Scientist: A leucine juts from a loop of our target, a flavodoxin-like domain-containing protein, and a three-helix minibinder of 63 residues is modelled around it.

The target is: MDAIRYYSRTGNTEKLANMLGNQLKIEAKSIDTPLTGTVDRLYLGGGIYNLNVDERLKQFARNLDPKQVKEVFLFGTSGSLFTVGKQLTKILDQKHIKVAKDHLYLHGLMPKMGNINQHQQAEIKGFAKETVTE

The starting binder is: QTREELSAEMNRLDRQQDAAGSREEFYRIFRERVRRLQAAGVFDEDDLREATAMARKRWRQRQ

Colleague: That is target Leu81, which meets binder Phe30, Arg33, Leu37 and Phe43. All structures and binding outcomes here are computed, not measured. Each mutant is built on the template, the best design so far.

Scientist: Does M54D, in helix 3, hurt binding?

Colleague: No, it is predicted to help, and becomes the template. Binder Met54 rests on target Thr83, whereas Asp54 hydrogen-bonds to target His107. Binder Asp14 loses its own bond to that histidine, while binder Arg3 and Asn11 gain bonds to target Asn52 and Gly79, respectively. A short hydrogen-bond acceptor seems to suit this spot.

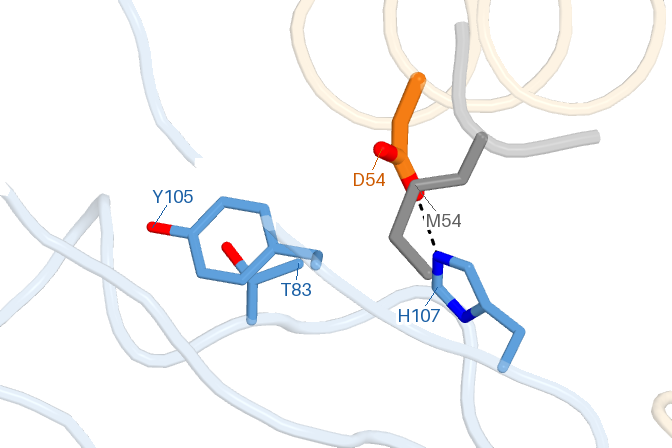
M54D with target Thr83, Tyr105 and His107, showing the old side chain in gray, the new in orange and target residues in blue. Only one of the repeated predictions is pictured each time, with dashes for its possible hydrogen bonds; some don't hold up in repeat predictions, and the text doesn't count them.

Scientist: Is L37R, in helix 2, predicted to strengthen or weaken binding?

Colleague: To weaken it greatly. Binder Leu37 lies against target Leu81 and Phe82, and with arginine the binder cannot be placed reliably. Burying a charge against these nonpolar side chains is probably costly.

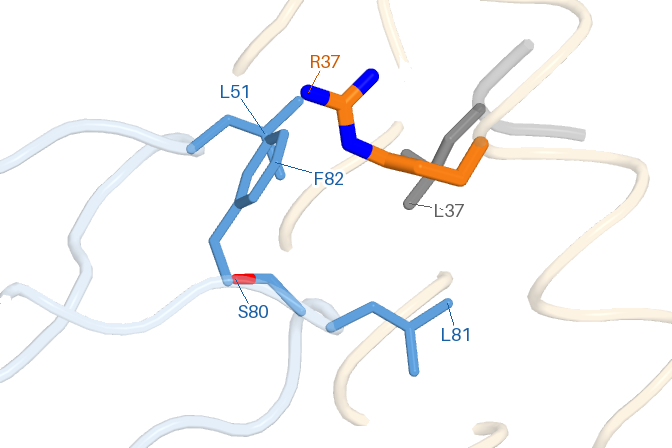
L37R with target Leu51, Ser80, Leu81 and Phe82.

Scientist: After D46F, in helix 3, does binding go down?

Colleague: Yes, predicted binding falls. Binder Asp46 only grazes target Lys86. Phenylalanine settles against that lysine, but binder Lys57 loses its salt bridge to target Asp102 and its bond to the backbone of target His103. The added packing apparently fails to compensate.

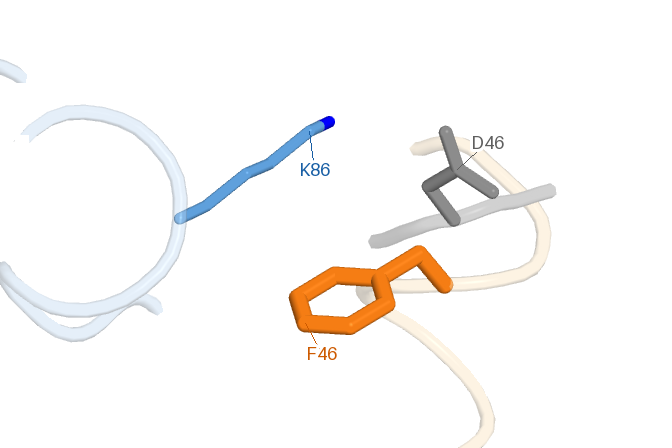
D46F with target Lys86.

Scientist: Would D54Y tighten or loosen the grip?

Colleague: Loosen it sharply, in the prediction. Binder Tyr54 leans on target Tyr105, giving up the aspartate's bond to target His107, and binder Lys57 loses its bridge to target Asp102. Aromatic contact looks a poor substitute for these polar links.

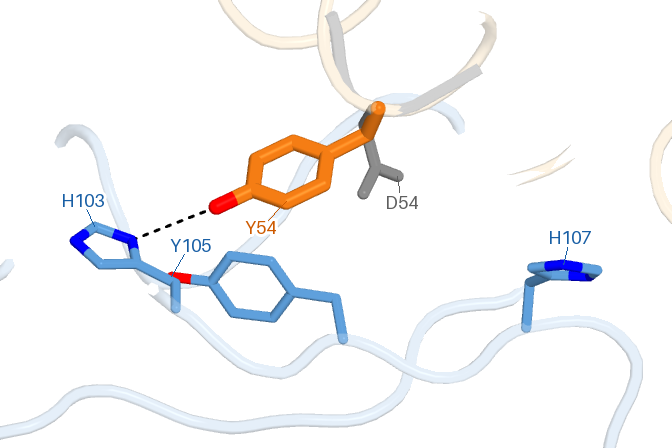
D54Y with target His103, Tyr105 and His107.

Scientist: Does D18P, in helix 1, hurt binding?

Colleague: Yes, it hurts predicted binding. Binder Asp18 sits against target Gly108, while proline finds no lasting contact. Proline lacks the amide hydrogen that helices rely on, so it may also distort this one.

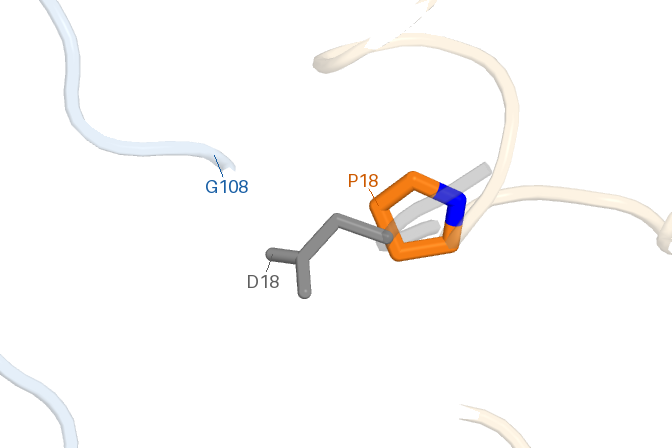
D18P with target Gly108.

Scientist: Should N11Y, also in helix 1, strengthen or weaken binding?

Colleague: It is predicted to weaken it severely. Binder Asn11 touches target Gly79 and Met110. Tyr11 keeps the backbone bond to that glycine, trades the methionine for target Pro111 and bonds to the backbone of target Ile48, while binder Arg3 loses its bond to target Asn52. These contacts don't explain so large a drop, though crowding might.

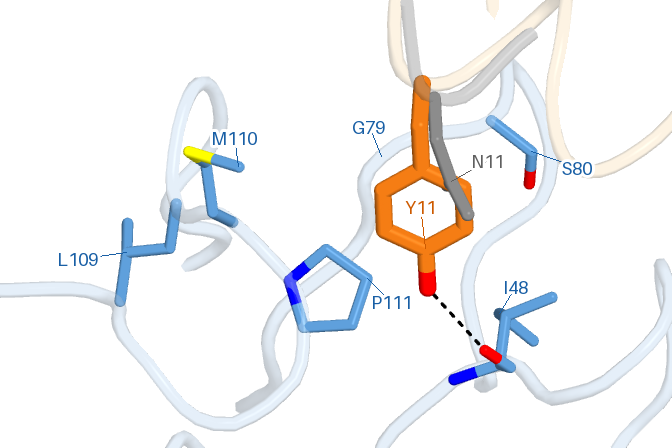
N11Y with target Ile48, Gly79, Met110 and Pro111.

Scientist: With R33M, in helix 2, does binding drop?

Colleague: No, predicted binding rises, and this mutant becomes the template. Binder Arg33 bonds to the backbone of target Gly79 and touches target Leu81. Methionine gives up the bond but fits against both Ser80 and Leu81 of the target, and binder Asp14 regains its bond to target His107. An uncharged, flexible chain probably suits the leucine's surroundings better.

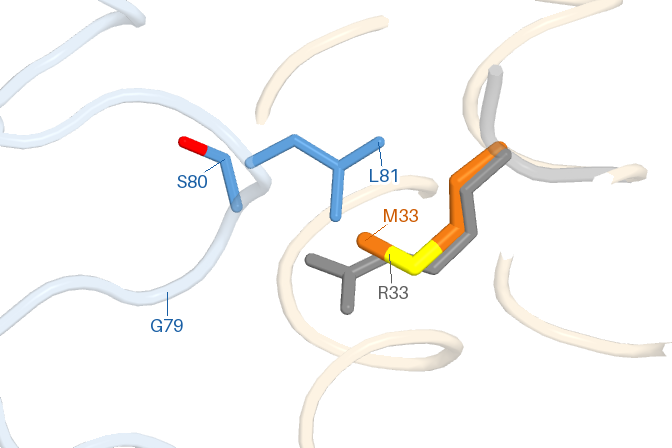
R33M with target Gly79, Ser80 and Leu81.

Scientist: Would D14T, in helix 1, tighten or loosen the hold?

Colleague: The modelled hold loosens greatly. Binder Asp14 bonds to target His107 and the backbone of target Gly108, whereas threonine bonds only to the backbone of target Gly79. One hydroxyl apparently cannot stand in for a carboxylate's two oxygens.

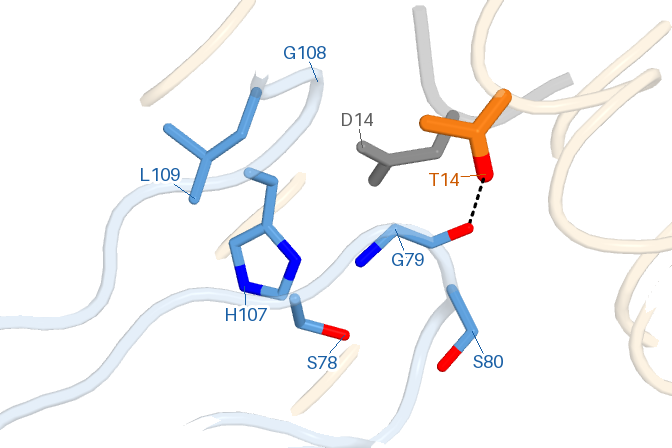
D14T with target Gly79, His107 and Gly108.

Scientist: Does D44G, in the loop before helix 3, hurt binding?

Colleague: No, predicted binding is essentially unchanged, and the template stays. Glycine removes binder Asp44's salt bridge to target Lys86. That bridge seems dispensable, perhaps because binder Asp47 pairs with the same lysine.

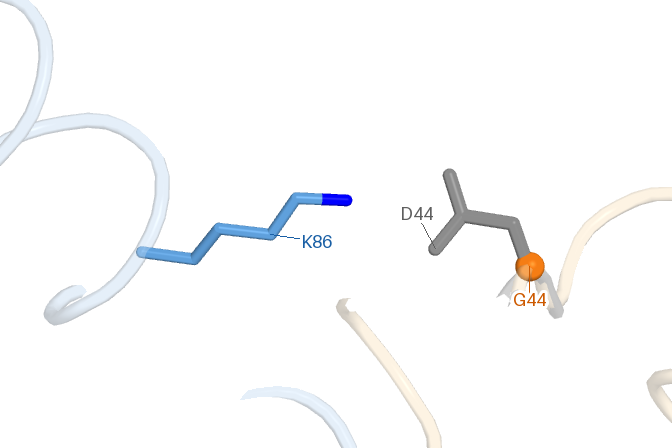
D44G with target Lys86.

Scientist: Is Q17M, in helix 1, expected to strengthen or weaken binding?

Colleague: Neither; predicted binding stays about the same, so the replacement is not kept. Both side chains merely brush target Leu81. A new bond from binder Arg58 to target His107 brings no evident benefit.

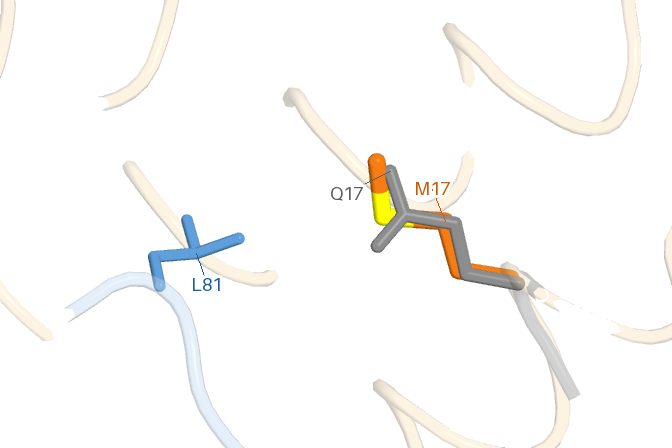
Q17M with target Leu81.

Scientist: After L6G, early in helix 1, does binding fall?

Colleague: Yes, steeply, in the prediction. Binder Leu6 nestles against target Leu51, and the glycine mutant has no dependable docked position. Glycine removes the hydrophobic side chain and may also fray the helix.

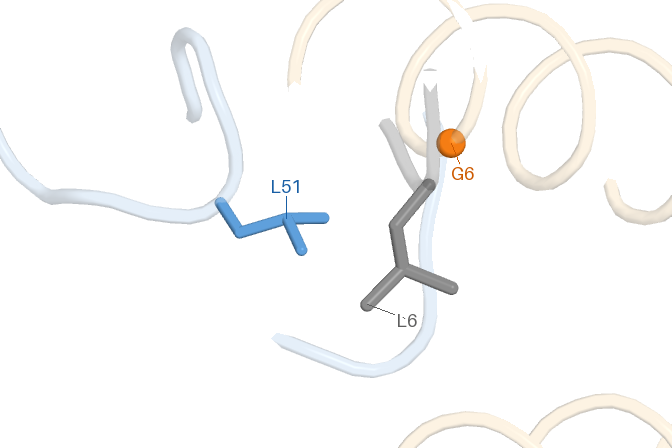
L6G, overlaid on the template's pose, with target Leu51.

Scientist: Would V42N, in the binder's loop, tighten or loosen the grip?

Colleague: It is expected to loosen it badly. Valine and asparagine alike hardly reach target Phe82, and binder Glu50 even gains a bond to the backbone of target Lys86. The contacts leave this loss unexplained.

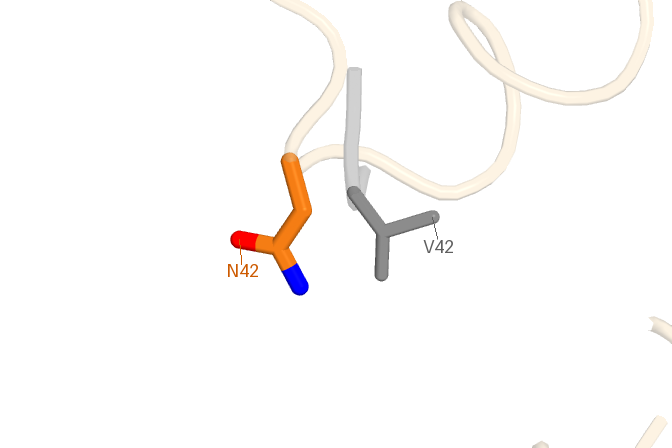
V42N, with no target residue near enough to draw.

Scientist: Does D54H hurt binding?

Colleague: Yes, predicted binding suffers greatly. Like tyrosine, histidine lies against target Tyr105 instead of bonding to target His107. Binder Asn11 and Asp14 also lose their bonds to the target's backbone. With methionine and both rings faring worse, this position seems to prefer a small carboxylate.

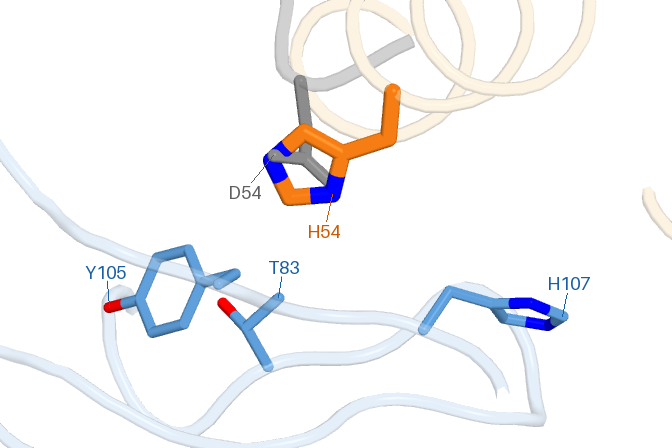
D54H with target Thr83, Tyr105 and His107.

Scientist: Is D44E predicted to strengthen or weaken binding?

Colleague: To weaken it greatly. Glutamate keeps the bridge to target Lys86, yet binder Asn11 and Asp14 lose their bonds to the backbone at target Gly79 and Gly108. Since glycine is tolerated here, the extra length may be the trouble, shifting how the binder sits.

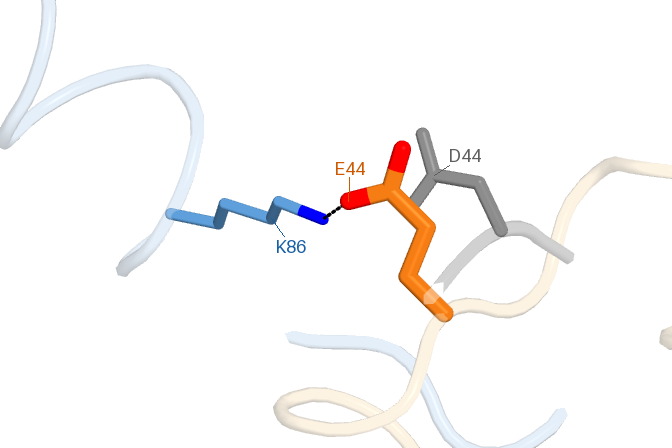
D44E with target Lys86.

Scientist: After R15V, in helix 1, does binding go down?

Colleague: No, it stays level in the prediction, and the template is unchanged. Binder Arg15 stretches along target Gly108, Leu109 and Met110, while valine reaches only the glycine. The longer reach seems to add little.

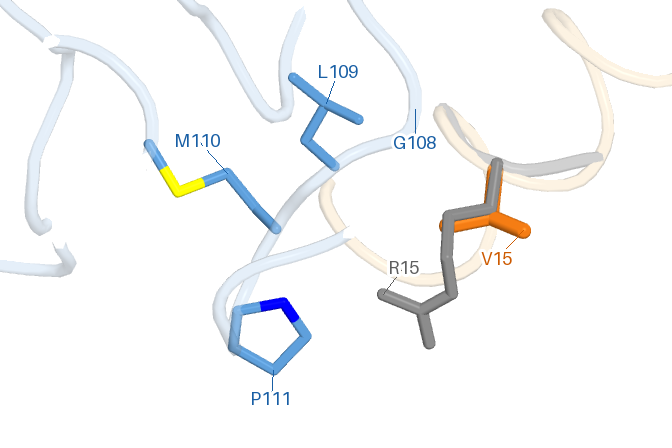
R15V with target Gly108, Leu109, Met110 and Pro111.

Scientist: Would F43N, in the binder's loop, tighten or loosen the hold?

Colleague: Loosen it drastically, as computed. Binder Phe43 covers target Leu81 and Phe82, but asparagine keeps no stable contact. Binder Val42 now meets target Phe82, apparently too little to replace a broad hydrophobic ring.

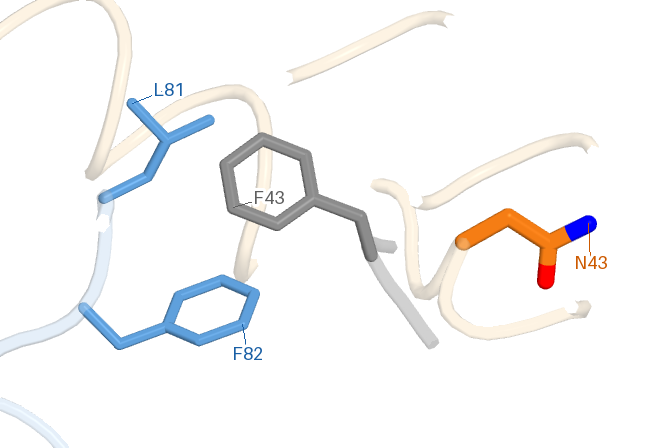
F43N with target Leu81 and Phe82.

Scientist: Which design comes out best?

Colleague: The one carrying M54D and R33M, with a confidently modelled interface and far better predicted binding than the start: QTREELSAEMNRLDRQQDAAGSREEFYRIFREMVRRLQAAGVFDEDDLREATADARKRWRQRQ

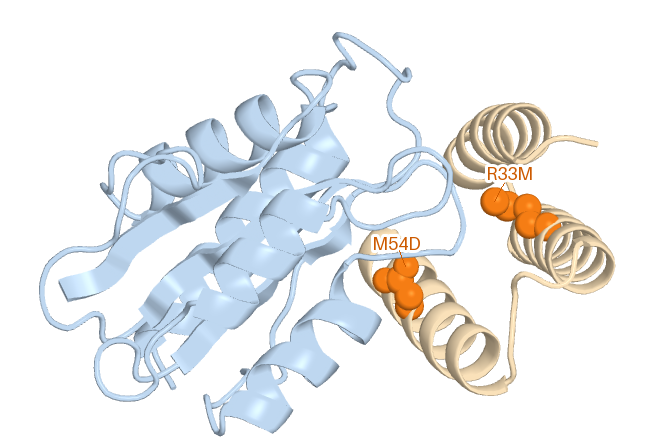
The whole final complex, with the target pale blue, the binder pale orange and the M54D and R33M side chains as orange spheres.

Scientist: So what does this target want from a binder?

Colleague: The predictions favor nonpolar side chains on two patches: binder Phe30, Met33, Leu37 and Phe43 around target Leu81 and Phe82, and binder Leu6 and Met10 on target Leu51. They also favor aspartates at binder positions 14 and 54, both bonding to target His107, and a compact Asn11 against target Gly79. Binder positions 15 and 17 each tolerate the replacement tried, and 44 accepts glycine but not glutamate.

On the binder, they disfavor charge at 37, asparagine at 42 or 43, rings at 11, 46 or 54, threonine at 14, and helix breakers at 6 or 18. A new contact is best weighed against what the rest of the interface loses.